How does a binder grip a surface where oily and charged side chains sit side by side? That was the problem posed by a barstar (barnase inhibitor) domain-containing protein from Chitinimonas. Its largely helical site mixed leucine, methionine and phenylalanine, which favor burial, with aspartate, arginine and asparagine, which need polar partners once water is pushed aside.

Here is the target: MPLIRIEFVNVSQVEDFYEQLEGQLELDYEMGHSLDAVYDVLTDTEGTIELVWHDAGFSRVALGDWFLRVMDVLNIVSTERDDLTVTLD

And here is the starting binder, a nanobody: EVQLVESGGGVVQPGGSLRLSCAASGFTISRYAMHWVRQAPGKGPEWVSWIQGKGNITLYADSVKGRFTISRDNSKNTLYLQMNSLRPEDTALYYCARTNDNDAMQFNPILEKAYSSQGTLVTVSS

In silico complex, binder last:
């Protein structure tokens, strides 16, 4: 099983999140920039996913309510698969 | 069926403490992120706090950071909000919420109440 490490750095706009996520996944299609698309790609990805969000406190302030929404999505995915780990630095 | 029932509201003096409880049934609370939301009289809802399903990550609105603590007891399937150093502006109806599964088109506990409790009133006055 592959290990997929996704690291977010300097996320200050919603688009930064999508670009960094898509850039670190090896997709054979263009990912939509929506929370539904985040759910779909993370549930469809094979292997162990280690997601590390660096400077998450800064991102929380910069992204506002959207940060809570994406954290909810990550939690829902973790209820549907046991091989997703989320770390906030 | 999913139900959330909160309790622990009441009247307290400024500087006092209260602990709110939110008992869950129909799902396992440790598998879902949970929110506390409050609504002051005549105002819209205000997000208060969030806890990850594992209970390791917690988030707070700036207005309550350092005074409120969200937690969960998995053996009782219950979510808590410990409120310390209460101020008159904390007076509100407090309710807990869980987001939908992947069927929800929006993951916003303030704008959409997929699974939320009815609320318990907290009044902070001398």
């Amino acid at each position: 099983m592959p290990l997929i490490r996704i690291e977010f750095v300097n996320v200050s706009q919603v688009e930064d999140f999508y670009e960094q996520l898509e850039g670190q996944l090896e997709l054979d299609y263009e990912m939509g920039h929506s929370l539904d698309a985040v759910y779909d790609v993370l549930t469809d990805t094979e292997g162990t996913i280690e997601l590390v969000w660096h400077d998450a406190g800064f991102s929380r302030v910069a992204l506002g309510d959207w940060f809570l929404r994406v954290m909810d999505v990550l939690n829902i995915v973790s209820t549907e698969r046991d091989d997703l780990t989320v770390t906030l630095d | 069926e999913v139900q959330l029932v909160e309790s622990g509201g009441g009247v307290v003096q400024p500087g006092g403490s209260l602990r709110l409880s939110c008992a869950a049934s129909g799902f396992t609370i440790s598998r879902y992120a949970m929110h506390w939301v409050r609504q002051a009289p005549g105002k819209g809802p205000e997000w208060v706090s969030w806890i990850q399903g594992k209970g390791n990550i917690t988030l707070y609105a700036d207005s309550v950071k350092g005074r409120f603590t969200i937690s969960r007891d998995n053996s009782k399937n219950t979510l808590y909000l410990q409120m310390n150093s209460l101020r008159p502006e904390d007076t509100a109806l407090y309710y807990c919420a869980r987001t939908n599964d992947n069927d929800a088109m929006q993951f916003n506990p303030i704008l959409e109440k997929a699974y939320s409790s009815q609320g318990t009133l907290v009044t902070v006055s001398s």

Residues are numbered sequentially along each chain, not by an antibody scheme. Every structure and binding outcome here was computed, and none was measured.

In the starting model, the binder's W47, W50, I57 and L59 covered a hydrophobic patch formed by the target's F67, L68, M71 and L88. Binder H35 and W50 hydrogen-bonded to target D72, binder A33 and G53 met target N75, and binder D62 paired with target R60. Each variant mutated the best binder so far, which I'll call the reference.

The W50S and N108D changes together hurt predicted binding badly. Binder W50 had lain against target L68 and M71 while bonding to D72, and binder N108 had rested on target R69. The variant could not be placed reliably on the target, and the loss could not be divided between its mutations.

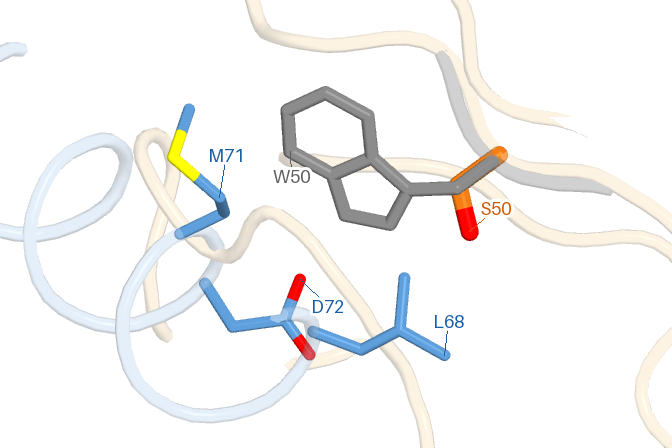
W50S overlaid on the reference pose near target L68, M71 and D72, with the old side chain in gray, the new one in orange and target residues in blue. The close-ups each come from a single predicted structure, whose polar contacts are dashed; the text goes by what most predictions agree on, which may be fewer bonds.

Once T99N was in the sequence, predicted affinity was higher. The threonine had pressed against target D72, whereas the asparagine only grazed it. An amide is a reasonable neighbor for a carboxylate, but no new hydrogen bond appeared to explain the gain. This variant became the reference.

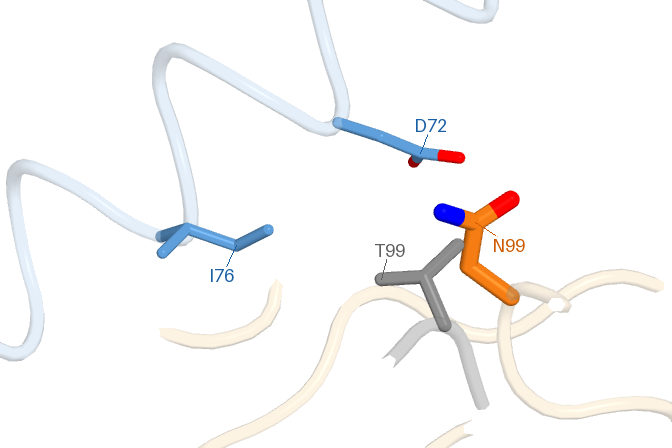
T99N beside target D72 and I76.

Applied to this binder, W50S with Q106F was predicted to be highly detrimental. Binder Q106 had no lasting contact to lose, while W50 had engaged target M71 and D72. No convincing complex emerged. Losing the tryptophan seemed the likelier cause, although the phenylalanine was not tested separately.

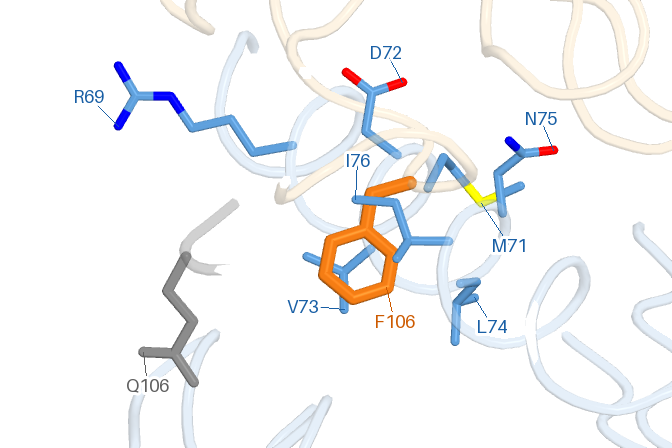
Q106F overlaid on the reference pose, with target residues including R69, D72 and I76.

W50R in the binder, compared with the reference, produced far looser modelled binding. You might expect arginine to pair with target D72, yet the variant found no dependable orientation. Presumably a flexible, charged chain could not replace a flat ring that both covered target M71 and donated a hydrogen bond to the aspartate.

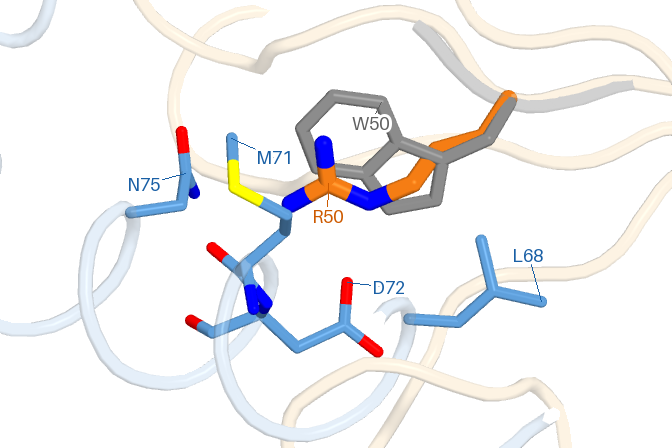
W50R overlaid on the reference pose near target L68, M71, D72 and N75.

The W50N change hurt computed binding severely. Asparagine can donate a hydrogen bond, as tryptophan does, but it is much shorter and offers little nonpolar surface. It probably could not span target M71 and D72, and the model settled on no trustworthy arrangement.

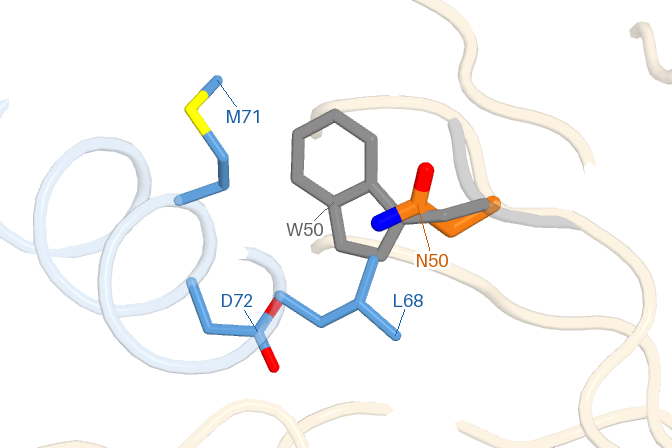
W50N overlaid on the reference pose near target L68, M71 and D72.

With Q52N in the sequence, expected affinity rose. The mutation kept the amide and removed one methylene, and both side chains only brushed target N75. A salt bridge from binder K54 to target D82 actually disappeared, so the contacts did not account for the improvement. Q52N joined T99N in the reference.

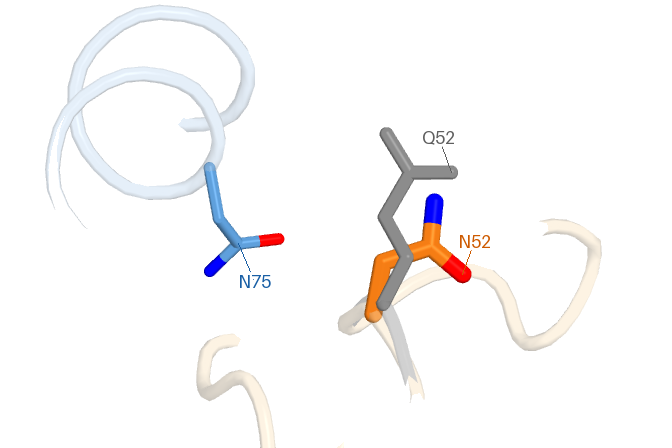
Q52N beside target N75.

Applied together, G53W and N99T were predicted to be strongly detrimental to binding. The glycine had bonded to target N75 through the backbone; the tryptophan also bonded to N75 and reached target T79. Binder position 99 lost its light touch on target D72 and I76. Meanwhile the whole binder shifted, separating its H35, W50 and M105 from target D72, L68 and D36, respectively. Those losses plausibly outweighed the added contact.

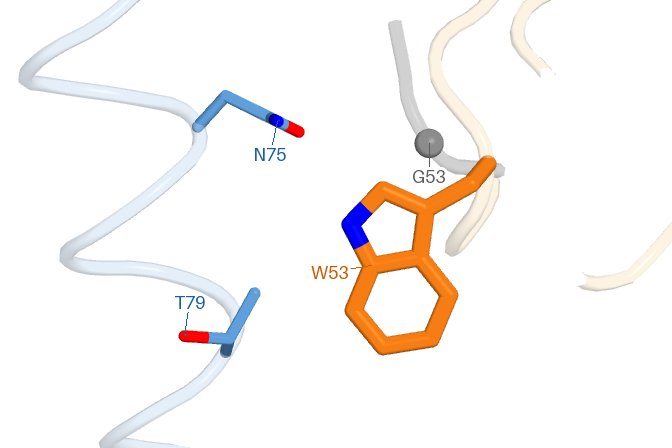
G53W beside target N75 and T79.

W50S with F107G, compared with the reference, produced much weaker predicted binding. Two aromatic rings went at once: that of binder W50, which had met target L68, M71 and D72, and that of F107, which had skimmed target R69 and D72. Glycine may also have loosened its loop, but there was no credible complex to inspect.

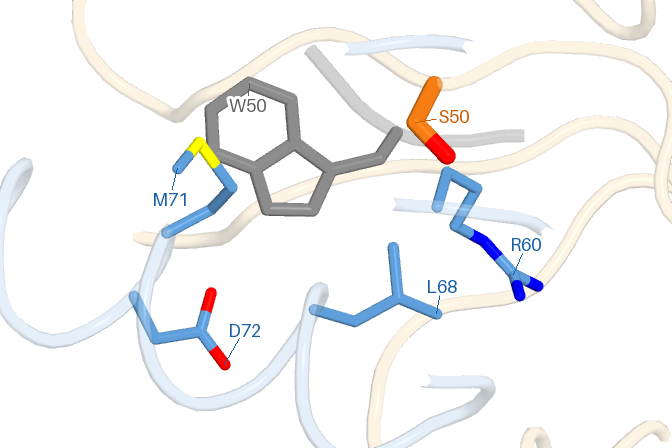
W50S with target R60, L68, M71 and D72.

The L59V and I110T changes hurt modelled binding greatly. Valine kept the leucine's contact with target F67 and added one with R60, while threonine gave up only a faint contact with target D65. Both mutations trimmed hydrophobic bulk, but the contacts explained neither the size of the drop nor which was responsible.

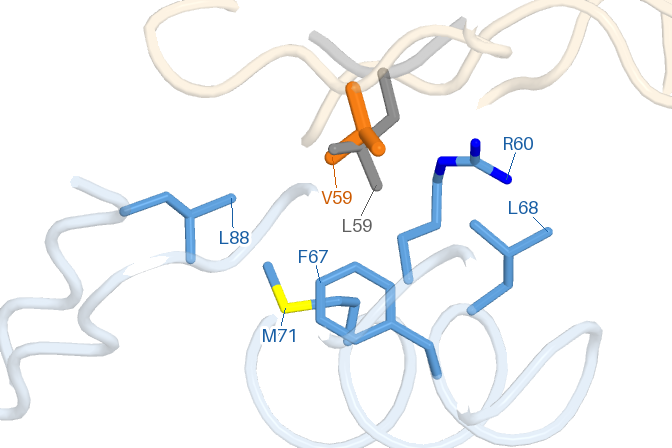
L59V among target R60, F67, L68, M71 and L88.

Once A33T was in place, computed affinity was far lower. The alanine's methyl group had sat against target N75, and with threonine the binder had no well-defined placement. I would infer that the space was too tight for a branched side chain.

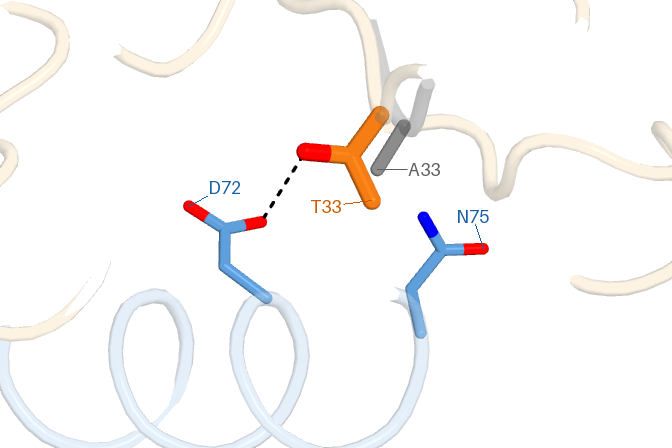
A33T beside target D72 and N75.

In this binder, W50S with I57N was predicted to be very damaging. Binder I57 had covered the target's strand residues V86 and L88, and W50 the helical L68 and M71. Smaller polar side chains would probably leave both parts of that patch uncovered, and no reliable binding mode was found.

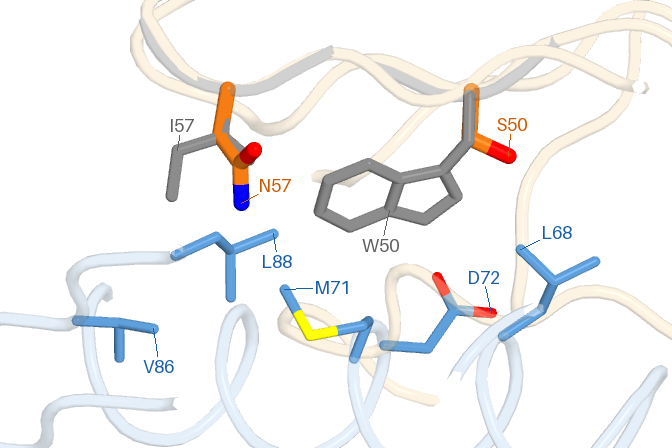
W50S and I57N overlaid on the reference pose near target L68, M71, D72, V86 and L88.

W50S with N108L, set against the reference, gave far looser computed binding. Binder N108 had been only marginally in contact with target D65. Leucine there evidently did not make up for removing the ring that met target L68, M71 and D72, and the binder's position became uncertain.

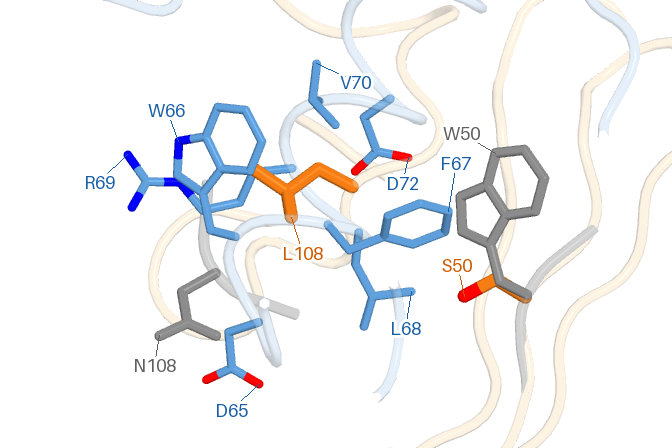
W50S and N108L overlaid on the reference pose, with target residues including D65, L68, R69 and D72.

The N99T change was roughly neutral for predicted binding. Threonine leaned on target D72 again, where asparagine had lightly touched D72 and I76. Asparagine's earlier advantage thus seemed to depend on context, and this reversion alone did not reproduce the large loss seen when it accompanied G53W. The reference kept N99.

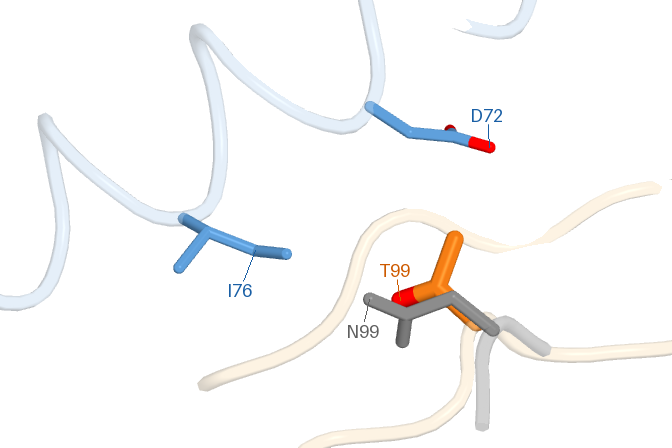
N99T beside target D72 and I76.

Once I110N was in the sequence, expected affinity was essentially unchanged. The isoleucine's glancing contact with target D65 vanished, and binder N99 settled against target D72. Position 110 apparently did not need to be hydrophobic, which cast suspicion on L59V in the earlier pair without proving the case. The mutation was not carried forward.

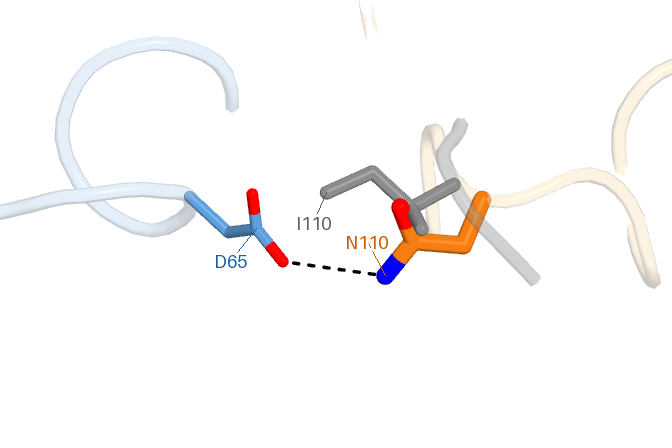
I110N beside target D65.

Applied to the reference, G53W with D101P was predicted to be beneficial. The tryptophan preserved the backbone hydrogen bond to target N75, spread across N75, S78 and T79, and hydrogen-bonded to S78. Binder R31 also gained packing on target T79 and a bond to its backbone, although binder W50 lost touch with target L68.

Binder position 101 made no persistent contact as either aspartate or proline. Proline might have stiffened its loop in a shape compatible with the new ring, but neither mutation was tried alone, and G53W had fared very differently alongside N99T. The credit belonged to the pair, and both entered the reference.

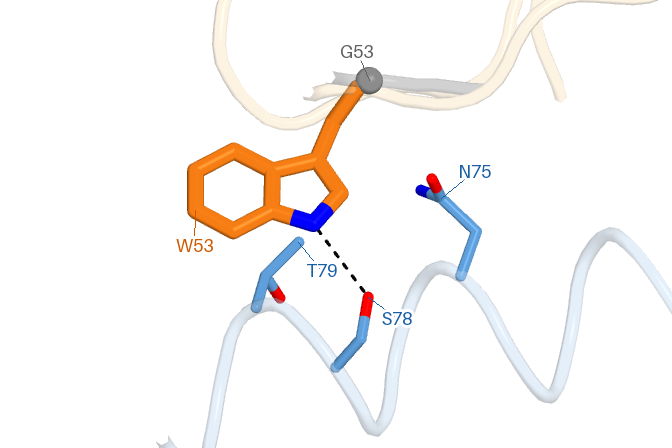
G53W beside target N75, S78 and T79.

W50L with N108K, compared with that reference, produced much looser predicted binding. Leucine scarcely reached target L68 and M71 and could not offer the tryptophan's hydrogen bond to D72. The lysine made a backbone hydrogen bond with target R69, while binder F107 traded its own such bond for packing on target L35 and R69. This suggested that hydrophobicity alone was insufficient at position 50, though the lysine may have contributed.

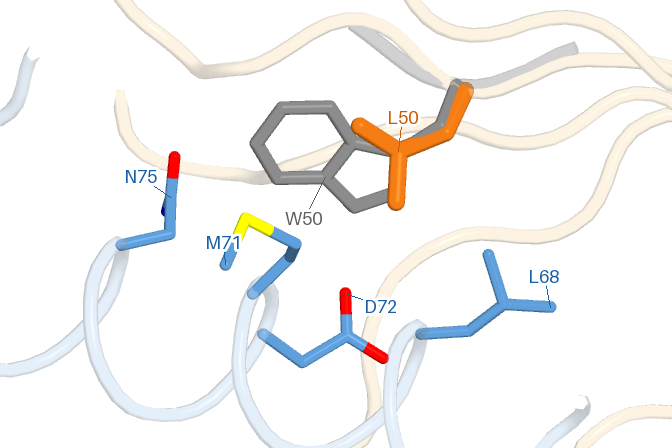
W50L among target L68, M71, D72 and N75.

The W50S change, by itself, hurt modelled binding severely. With a small hydroxyl side chain replacing the ring that had joined target M71 and D72, no clear docking arrangement remained. Serine alone was therefore enough to cause a large loss, making it the likely common cause in the earlier pairs that contained it.

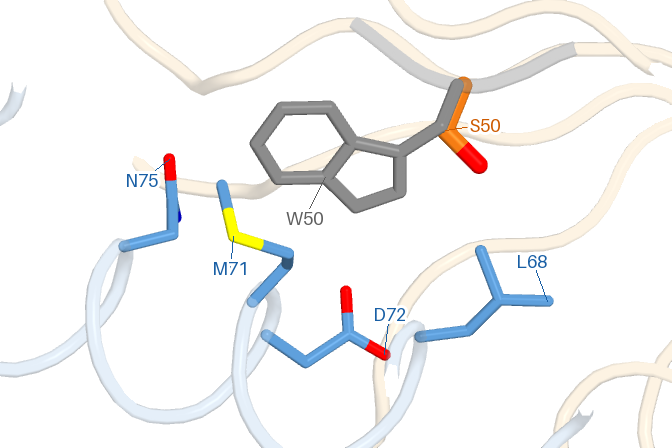
W50S overlaid on the reference pose near target L68, M71, D72 and N75.

With A33N in the sequence, predicted affinity fell sharply. An amide could in principle bond to target N75, where the alanine had simply nestled, but the variant had no secure fit. As with threonine, added bulk or polarity seemed poorly tolerated.

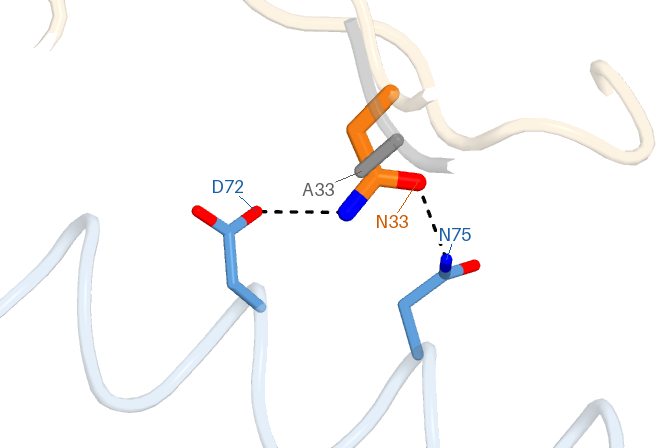
A33N beside target D72 and N75.

Applied to this binder, W50S with N108P was predicted to be deeply detrimental. Binder N108 had only skirted target D65 and R69, whereas W50 had held M71 and D72. The complex could not be modelled with confidence, as with W50S alone, so the proline's own effect stayed hidden.

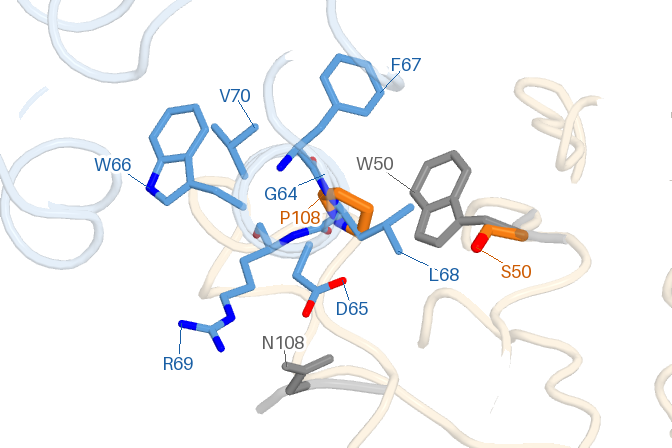
W50S and N108P overlaid on the reference pose, with target residues including D65, L68 and R69.

The best design overall carried Q52N, G53W, T99N and D101P. Its interface was modelled with confidence, and its predicted binding was far better than that of the start.

Here is its sequence: EVQLVESGGGVVQPGGSLRLSCAASGFTISRYAMHWVRQAPGKGPEWVSWINWKGNITLYADSVKGRFTISRDNSKNTLYLQMNSLRPEDTALYYCARNNPNDAMQFNPILEKAYSSQGTLVTVSS

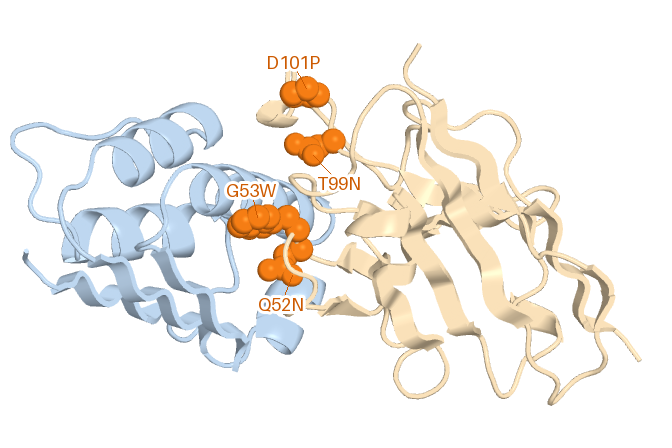
The whole final complex, with the target in pale blue, the binder in pale orange and the side chains that differ from the start as orange spheres.

So what did this target want? Above all, the predictions favored tryptophan at binder position 50, where one side chain covered target M71 and hydrogen-bonded to D72. They favored a small alanine at binder position 33, against target N75. They also favored tryptophan at 53, lying along target N75, S78 and T79, but only in the company of binder P101 and N99. Asparagine was preferred to glutamine at 52 for no evident reason, and its edge over threonine at 99 was inconsistent.

Around that center, the best model kept binder W47, I57 and L59 on the target's hydrophobic L68, V86, L88 and F67, and binder M105 against target L35, D36, Y39 and V73. It gave target D72 a further partner in binder H35, and target R60 one in binder D62, though none of these supporting residues was tested alone. The predictions argued against replacing W50, enlarging A33 and, more tentatively, shrinking the hydrophobic side chains at 57 and 59, or adding a contact at the price of dislodging the existing ones.